Mutations in an antibody Fv modelled against an EthD family reductase

The target is an EthD family reductase from Alkalihalobacterium, possibly one domain of the protein.

Target (residues written without a prefix): MAKLLVVYDQPTNKEGFDAHYFGTHIPLAEKLPNVKSVQANRVLGVQNSDLNPYLVVQIEFDNMEELNQNMGSPQGKELTADGKNLMEFISKPPTIMIVD

Starting Fv (heavy chain H: and light chain L:, each numbered sequentially): VH: EVQLLESGGDLIQPGGSLRLSCAASGVTISNYMMSWVRQAPGKGLEWVSIILPFGTTSYADSVKGRFTISRDNSKNTLYLQMHSLRAEDTAVYYCARYKFPYSLDVWGKGTTVTVSS VL: DIVMTQSPSFLSASVGDRVTITCRASQGISDRLAWYQQKPGKAPKLLIQAASTLHSGVPSRFSGSGSGTEFTLTISSLQPEDFATYYCQQLRRLPWTFGQGTKVEIK

Structure prediction before any mutation:
């Protein structure tokens, strides 16, 4: 099992970010041909950290091969390219981790 | 089948308050961006407000500070609370669902608000 | 705010005519545009999403084209049920905005 864990910090334009993320970005992620799940959770609190995260997203795949194939697909390339549109509403790219 | 049904439109005096409801069936509205759109008599369509998943809201400048969009997930119902109503708020009010790619694909029948002395 | 301008505001046409309605955006909106049909006393009905994708159940005589700032709705052969008002809407940026509408009437 392999997951992309994506963490967005507080946006510079929250309304614009949320509208684009839920109206375009998440639907593009859901078009990935073999994704097991897409989960997005807004951060409600943080303890023991100076970080100011806003949104945590998990995209689950069966394994690393599926992850790589999905992200290299036309749908995956469209999703990655849409990250440029999100940059209008955030000051830095999200933190992206691959986890089990 | 997705259905949206507005209610609560009425005749009201300027300065009054009114709450519109939009009952939804065949869809869980908390999963979607949901919007209010209005149409004054003989005029075009005007976007009024939106509520997103997780509760983020936005408003047209013409209603900002006077109208509040909300939802009750347990009742699967969208609301528009209107205060300080003006004659120019007279319109048919529609609720509508956003559906990717880039459309309002389901509309209710509308409910009529008339603001007149 | 992104201003959407439709032309013409009004046209008179006969059954069987080819009808073309244009919508212009004051800024680039890519393909983030929808077309709606509205008959008197009824809610708007989606025709075209993402500038050119025909919504399920909409007759194939309807088509949409364009990208960026200029968009066109075409009805290839006007039918009696197509006499209505047509609106474009941009969905690129909040506030979402509509064109002022195009009323298509029987000649």
């Amino acid at each position: 099992m392999a997951k992309l864990l994506v963490v967005y910090d507080q946006p510079t334009n929250k309304e614009g970010f949320d509208a684009h993320y839920f109206g375009t970005h998440i639907p593009l992620a859901e078009k990935l041909p073999n994704v097991k799940s897409v989960q997005a959770n807004r951060v409600l609190g943080v303890q023991n950290s100076d970080l100011n995260p806003y949104l945590v997203v998990q995209i689950e795949f069966d394994n690393m091969e599926e992850l790589n194939q999905n992200m290299g697909s036309p749908q995956g390339k469209e999703l990655t390219a849409d990250g440029k549109n999100l940059m209008e509403f955030i000051s830095k790219p999200p933190t992206i981790m691959i986890v089990d | 089948e997705v259905q949206l049904l507005e209610s609560g439109g009425d005749l009201i005096q300027p300065g009054g308050s009114l709450r519109l409801s939009c009952a939804a069936s065949g869809v869980t509205i908390s999963n979607y961006m949901m919007s209010w759109v209005r149409q004054a008599p003989g005029k075009g369509l005007e976007w009024v407000s939106i509520i997103l998943p997780f509760g983020t809201t936005s408003y047209a400048d013409s209603v900002k500070g006077r109208f509040t969009i909300s939802r009750d997930n347990s009742k699967n119902t969208l609301y528009l609370q209107m205060h300080s109503l003006r004659a120019e708020d007279t319109a048919v009010y529609y609720c509508a669902r956003y559906k990717f790619p880039y459309s309002l694909d389901v509309w209710g029948k509308g409910t009529t608000v008339t603001v007149s002395s | 705010d992104i201003v959407m301008t439709q032309s013409p505001s009004f046209l008179s046409a006969s059954v069987g005519d080819r009808v073309t309605i244009t919508c212009r955006a004051s800024q680039g909106i890519s393909d983030r545009l929808a077309w709606y049909q509205q008959k008197p006393g009824k809610a708007p009905k989606l025709l075209i999403q993402a500038a050119s994708t025909l919504h399920s159940g909409v007759p194939s005589r309807f088509s949409g084209s364009g990208s960026g700032t200029e968009f066109t709705l075409t009805i290839s052969s006007l039918q009696p049920e197509d006499f209505a008002t047509y609106y474009c809407q941009q969905l690129r940026r909040l506030p979402w905005t509509f064109g002022q509408g195009t009323k298509v009437e029987i000649k």

Every structure and binding outcome described here is a computational prediction, not a measurement.

In simulations of the complex, the mutant carrying H:F54Y, H:T56Y and H:Y102H binds far less favorably than the starting design, which is the first baseline. In that design, CDR-H2 residue H:Phe54 lies against Phe22, Ala40, Asn41, Arg42 and Leu55, and H:Thr56 hydrogen-bonds to Lys14 and Asp18. In CDR-H3, H:Tyr102 hydrogen-bonds to Thr24. The mutant cannot be placed reliably, although two enlarged side chains may well crowd CDR-H2.

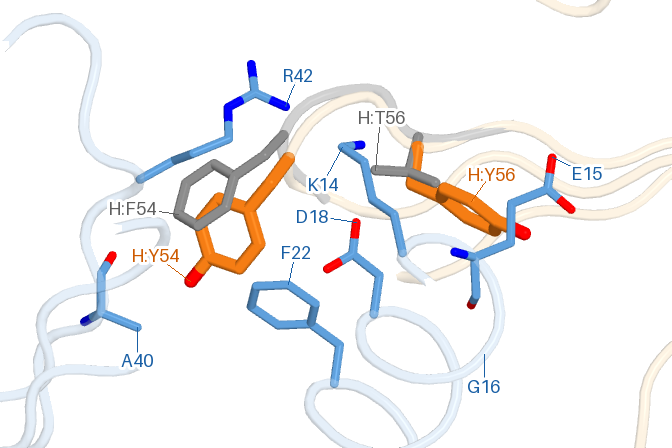
H:F54Y and H:T56Y overlaid on the baseline pose near Asp18, Phe22 and Arg42, with old side chains gray, new ones orange and target residues blue. Throughout, dashed lines are the polar contacts of just the one model drawn; the text follows the consensus of the predictions, so the two can differ.

With H:S58K, H:F100L and H:Y102R, predicted binding greatly underperforms the baseline. H:Ser58 originally grazes Glu15, while the H:Phe100 ring covers Thr24, Pro27 and Leu28 on a target helix. No dependable pose emerges. Leucine may cover this patch less well, but its effect is inseparable from that of the two added positive charges.

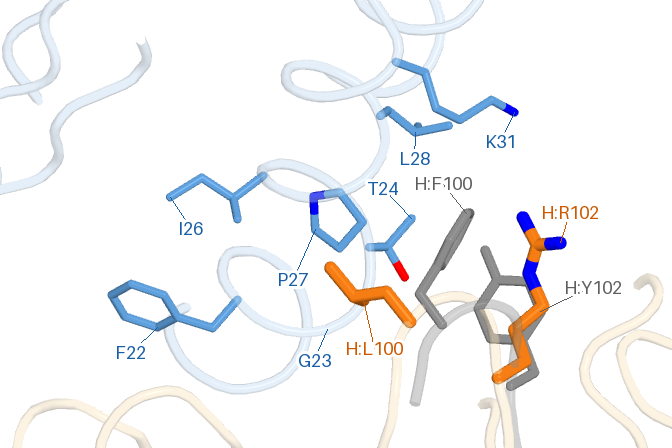
H:F100L and H:Y102R overlaid on the baseline pose beside Thr24, Pro27 and Leu28.

For mutant L:R93L, predicted binding is enhanced. This CDR-L3 position gives up a salt bridge with Glu88 for nonpolar contact with Phe89, and L:Arg32 in CDR-L1 gains a hydrogen bond to His20. Neighboring L:Arg92 still pairs with Glu88, so a second arginine is plausibly worth less than covering the aromatic ring. This mutant becomes the baseline.

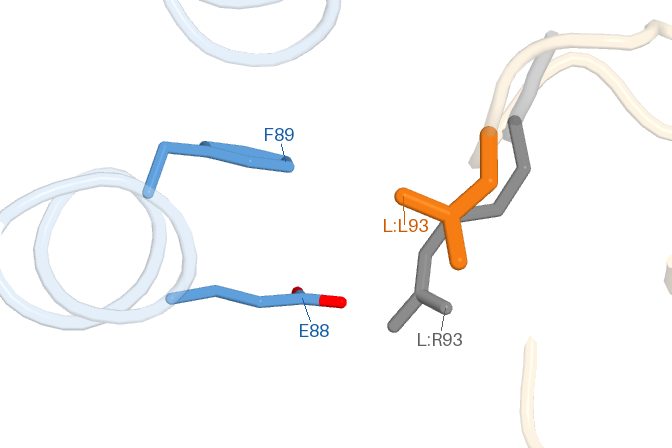
L:R93L beside Glu88 and Phe89.

When introduced into this binder, L:R92Y impairs modelled binding. The remaining salt bridge to Glu88 disappears, and the tyrosine finds no lasting partner. The contacts of L:Leu93 with Phe89, L:Arg32 with His20 and H:Met33 with Ala19 also go, suggesting that the charge pair steadies the surrounding interface. L:Arg92 stays.

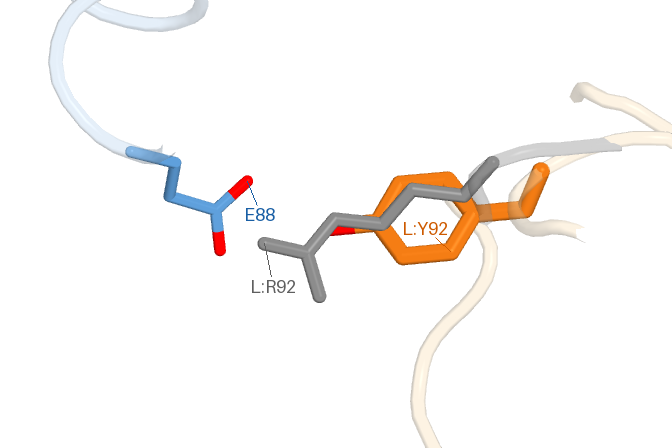
L:R92Y beside Glu88.

H:F54G, L:R32K and L:L93R together leave the predicted hold on the target much looser. They remove the ring that meets Phe22, Ala40 and Arg42, replace the partner of His20 and undo the leucine that covers Phe89. The resulting pose is uncertain, but glycine has no side chain with which to replace the lost packing.

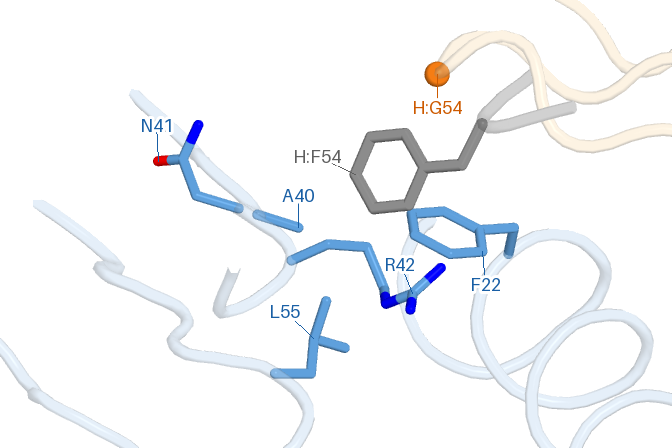
H:F54G near Phe22, Ala40, Arg42 and Leu55.

Introducing H:L52F gives a decline in computed binding. Like leucine, the phenylalanine rests against Asp18 and Ala19, and it also reaches Phe22. However, H:Met33 loses Ala19 and H:Thr56 stops packing against Asp18. In this setting the larger ring seems to gain contact at its neighbors' expense, and the baseline is unchanged.

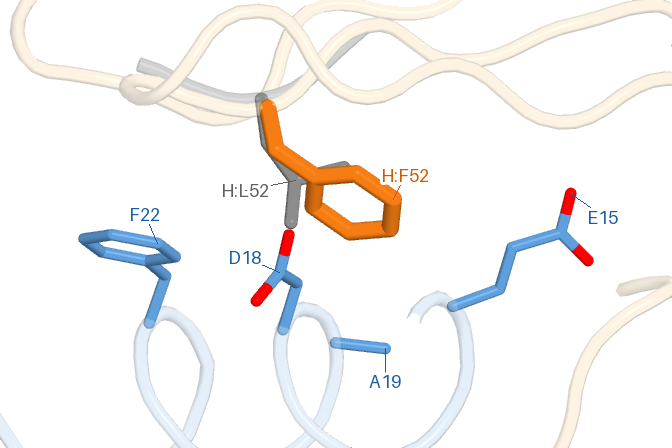
H:L52F beside Asp18, Ala19 and Phe22.

In simulations, the mutant with H:P53W, H:S58K and H:Y98H binds far less favorably than the baseline. There, H:Pro53 sits against Phe22, H:Ser58 against Glu15, and H:Tyr98 against Gly23, whose backbone it hydrogen-bonds. The mutant has no trustworthy placement. Tryptophan could overfill the proline's space, and the shorter histidine may not reach the backbone.

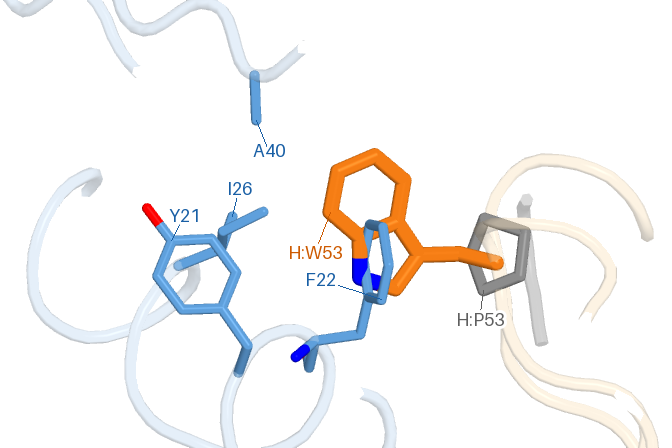
H:P53W overlaid on the baseline pose near Tyr21, Phe22, Ile26 and Ala40.

The computed binding of the H:F54I, H:S58R and H:F100L mutant falls far short of the baseline. Aliphatic side chains replace the rings facing Phe22 and Pro27, and a long cation replaces the serine beside Glu15. With no reliable model of the complex, the loss cannot be assigned to any one mutation.

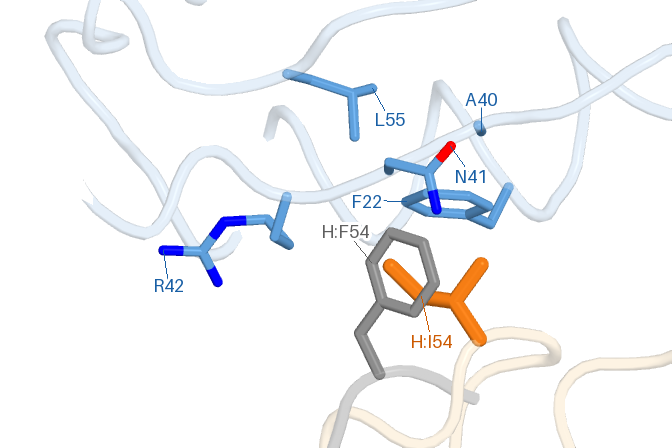
H:F54I near Phe22, Ala40, Arg42 and Leu55.

For the mutant combining H:N31D, H:L52F and H:F54I, predicted binding is enhanced. H:Phe52 again reaches Phe22. H:Ile54 keeps Phe22 and Ala40 and adds Leu55 on a target strand, while giving up the packing and backbone hydrogen bond to Arg42. H:Thr56 shifts its packing from Asp18 to Arg42, and H:Met33 from Ala19 to Gly23. Position H:31, in CDR-H1, makes no persistent contact before or after. Since H:L52F alone is unfavorable, the smaller isoleucine may make room for the ring, though the new aspartate could also contribute. All three mutations enter the baseline.

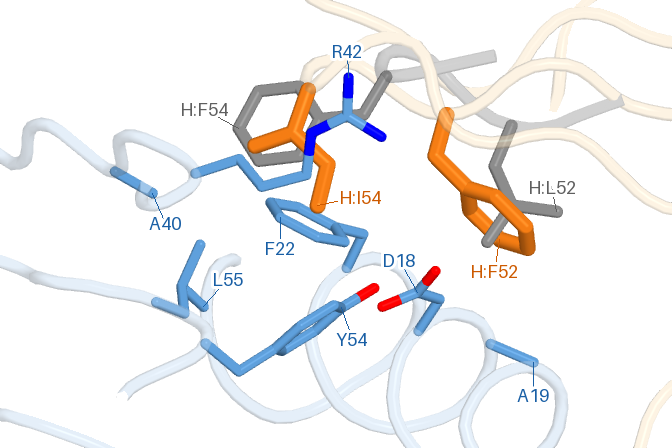
H:F54I and H:L52F near Ala19, Phe22, Ala40 and Leu55.

Introduced together, H:F100Y, L:R32A and L:L93Y improve modelled binding. H:Tyr100 retains the phenylalanine's contacts with Thr24 and Pro27. L:Arg32 by now only brushes His20, and alanine gives up this marginal contact. L:Tyr93 keeps Phe89 while also lying against Glu88 and hydrogen-bonding to it. A ring with a hydroxyl suits this pairing of aromatic and acidic residues and may explain the gain, although the mutation is not isolated. The triple mutant is the new baseline.

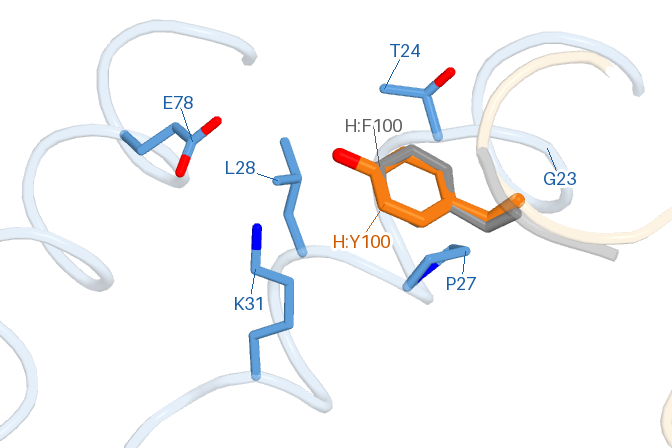
H:F100Y near Thr24, Pro27 and Leu28.

H:P53R, H:T56S and L:Y93F leave the predicted hold much looser. H:Arg53 keeps Phe22 and adds a salt bridge to Glu30. H:Ser56 still hydrogen-bonds to Asp18 but, lacking the methyl group, loses Arg42. L:Phe93 loses both the hydrogen bond and Phe89, and only skims Glu88. The new charge pair apparently fails to offset these losses and any cost of removing the loop's proline.

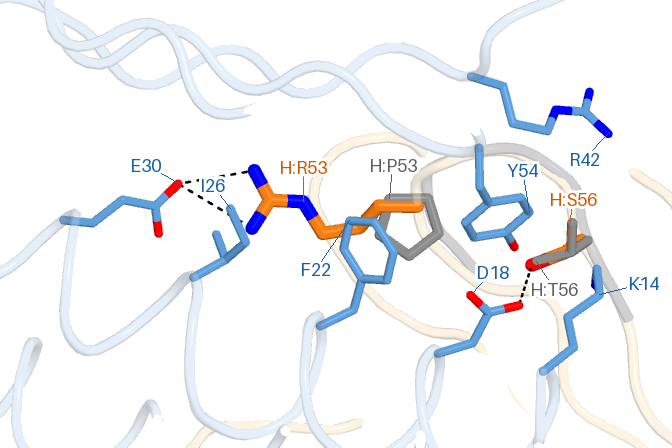
H:T56S and H:P53R near Asp18, Phe22, Glu30 and Arg42.

Introducing H:T57S, H:S58K and H:Y100N gives a steep decline in computed binding. In the baseline, H:Thr57 has only glancing contact with Glu15, whereas H:Ser58 lies against it and forms a hydrogen bond. The mutant's pose is unresolved. Lysine complements the glutamate's charge but may be too long for this close contact, and asparagine offers little nonpolar surface to Pro27.

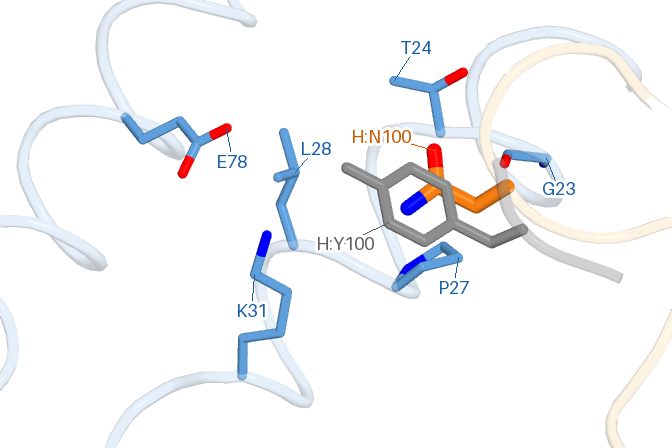
H:Y100N near Thr24, Pro27 and Leu28.

In simulations, the mutant with H:I54F, H:Y102P and L:Y93R binds far less favorably than the baseline. H:Phe54 keeps Phe22 and Leu55 and regains Arg42, but H:Thr56 loses Arg42 and H:Met33 loses Gly23. L:Arg93 forms a salt bridge with Glu88 and abandons Phe89. Proline removes what is now only a faint contact of H:Tyr102 with Thr24, and may distort CDR-H3. The result is consistent with rings at H:52 and H:54 competing for space, without establishing it.

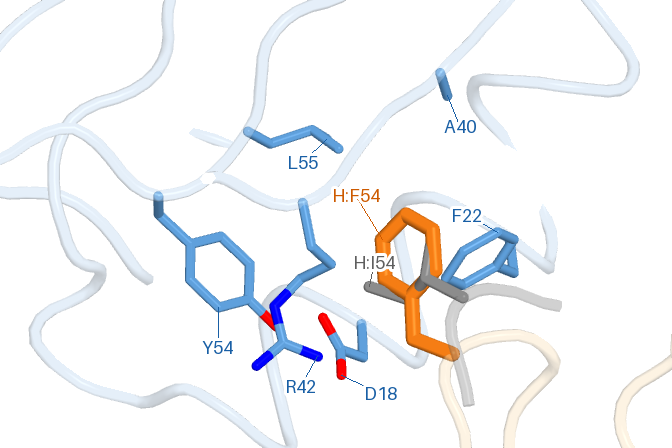
H:I54F near Phe22, Arg42 and Leu55.

With H:F52L, H:T57P and H:S58D, predicted binding greatly underperforms the baseline, and no credible pose is obtained. Leucine replaces the ring that reaches Phe22, and proline constrains the CDR-H2 backbone. Aspartate puts a negative charge where serine hydrogen-bonds to Glu15, making repulsion a likely contributor.

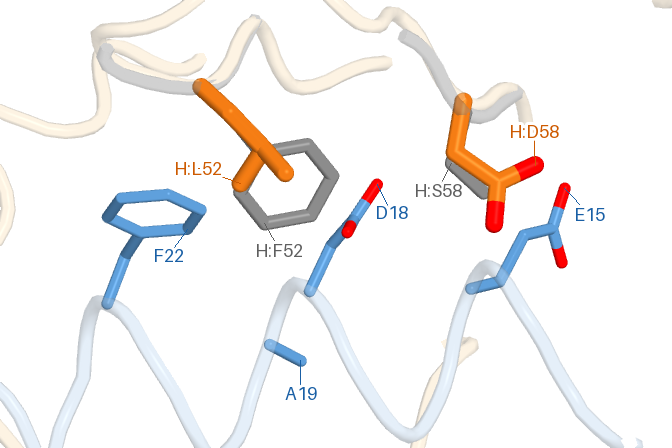
H:F52L and H:S58D overlaid on the baseline pose near Glu15, Ala19 and Phe22.

For the mutant carrying H:Y98S, L:Y93F and L:L94M, predicted binding is sharply diminished. Serine is probably too short to bond to Gly23, phenylalanine lacks a hydroxyl for Glu88, and flexible methionine replaces the leucine resting against Glu15 and Ala19. These remain inferences from the baseline, because the mutant's placement is unreliable.

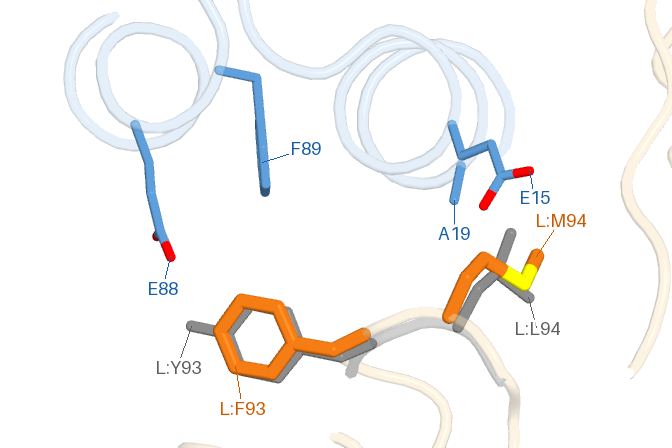
L:Y93F and L:L94M near Glu15, Ala19, Glu88 and Phe89.

Introduced together, H:T56E, H:Y98V and H:Y102M severely impair modelled binding. H:Glu56 forms salt bridges with Lys14 and Arg42, but now sits close to the like-charged Asp18, to which threonine hydrogen-bonds. H:Val98 loses the backbone hydrogen bond and all stable target contact. H:Met102 reaches Gly23 while H:Met33 loses it. Repulsion and the missing tyrosine plausibly outweigh the new salt bridges.

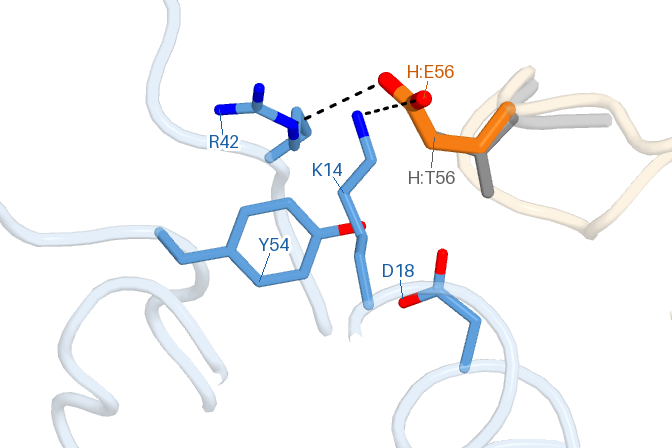
H:T56E among Lys14, Asp18 and Arg42.

H:T57V, H:S58G and H:Y100N leave the predicted hold much looser, with no well-defined pose. Valine alters a position that scarcely meets Glu15, glycine removes the hydroxyl beside that glutamate, and asparagine again replaces the ring over Thr24 and Pro27. The two H:Y100N mutants fare similarly, but both also lose H:Ser58, so the effects remain entangled.

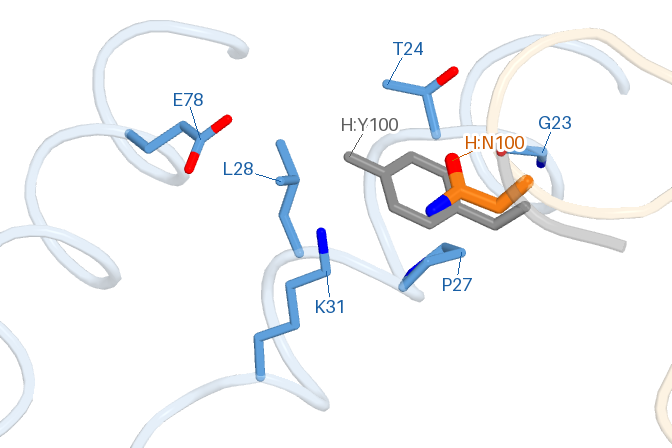
H:Y100N beside Gly23, Thr24 and Pro27.

Introducing H:F52G, H:Y98H and H:Y100R gives a large decline in computed binding. The baseline's rings at these positions line the helical surface from Asp18 to Pro27. The mutations delete one, shorten another and replace the last with a flexible cation. The complex cannot be modelled with confidence, which would fit a broad loss of packing.

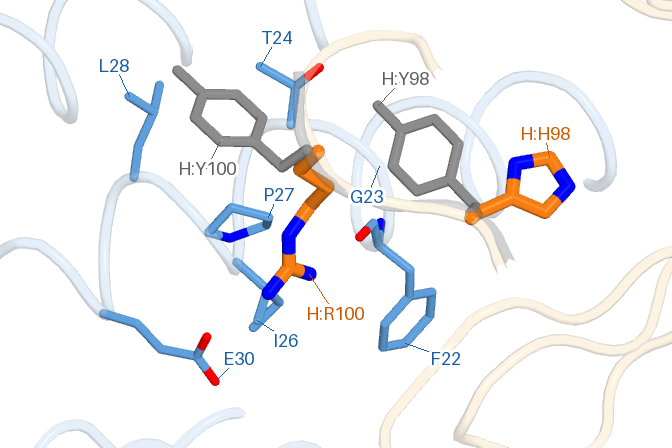
H:Y100R and H:Y98H overlaid on the baseline pose near Gly23, Thr24 and Pro27.

The best design is therefore the baseline reached with H:F100Y, L:R32A and L:L93Y. Relative to the start it carries H:N31D, H:L52F, H:F54I, H:F100Y, L:R32A and L:R93Y. It is predicted to bind far better than the starting Fv, with a confidently modelled interface.

Final sequence: VH: EVQLLESGGDLIQPGGSLRLSCAASGVTISDYMMSWVRQAPGKGLEWVSIIFPIGTTSYADSVKGRFTISRDNSKNTLYLQMHSLRAEDTAVYYCARYKYPYSLDVWGKGTTVTVSS VL: DIVMTQSPSFLSASVGDRVTITCRASQGISDALAWYQQKPGKAPKLLIQAASTLHSGVPSRFSGSGSGTEFTLTISSLQPEDFATYYCQQLRYLPWTFGQGTKVEIK

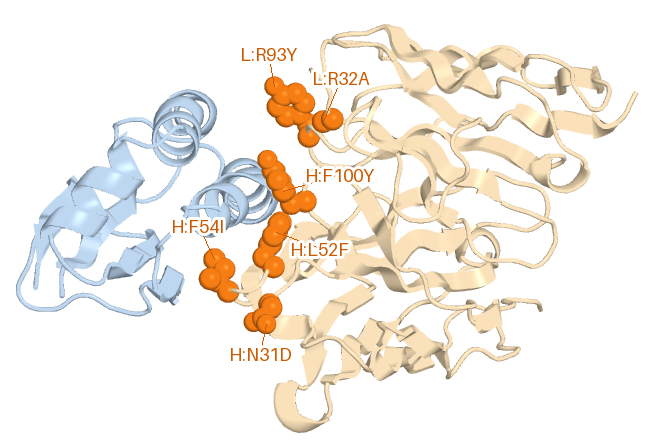
The whole final complex, with the target pale blue, the binder pale orange and side chains that differ from the start as orange spheres.

The predictions favor nonpolar packing around Phe22, supplied by H:Met33, H:Phe52, H:Pro53 and H:Ile54, with phenylalanine at H:52 favored only in the company of H:Ile54 and H:Asp31. Further along the helix they favor tyrosine at H:98 to bond to the Gly23 backbone and an aromatic ring at H:100 over Thr24 and Pro27. Small hydroxyl-bearing residues, H:Thr56 and H:Ser58, suit Asp18 and Glu15, with L:Leu94 covering Glu15 and Ala19. At Glu88 and Phe89, the preferred arrangement is arginine at L:92 for the salt bridge and tyrosine at L:93 to engage both residues.

The predictions disfavor giving up the L:Arg92 salt bridge, placing a second arginine at L:93 and enlarging H:52 on its own. Less certainly, because the evidence comes from combined mutations, they disfavor acids beside Glu15 or Asp18, long cations at H:58, large residues at H:53, and loss of the tyrosine at H:98 or the ring at H:100. Added salt bridges do not by themselves ensure better predicted binding to this target.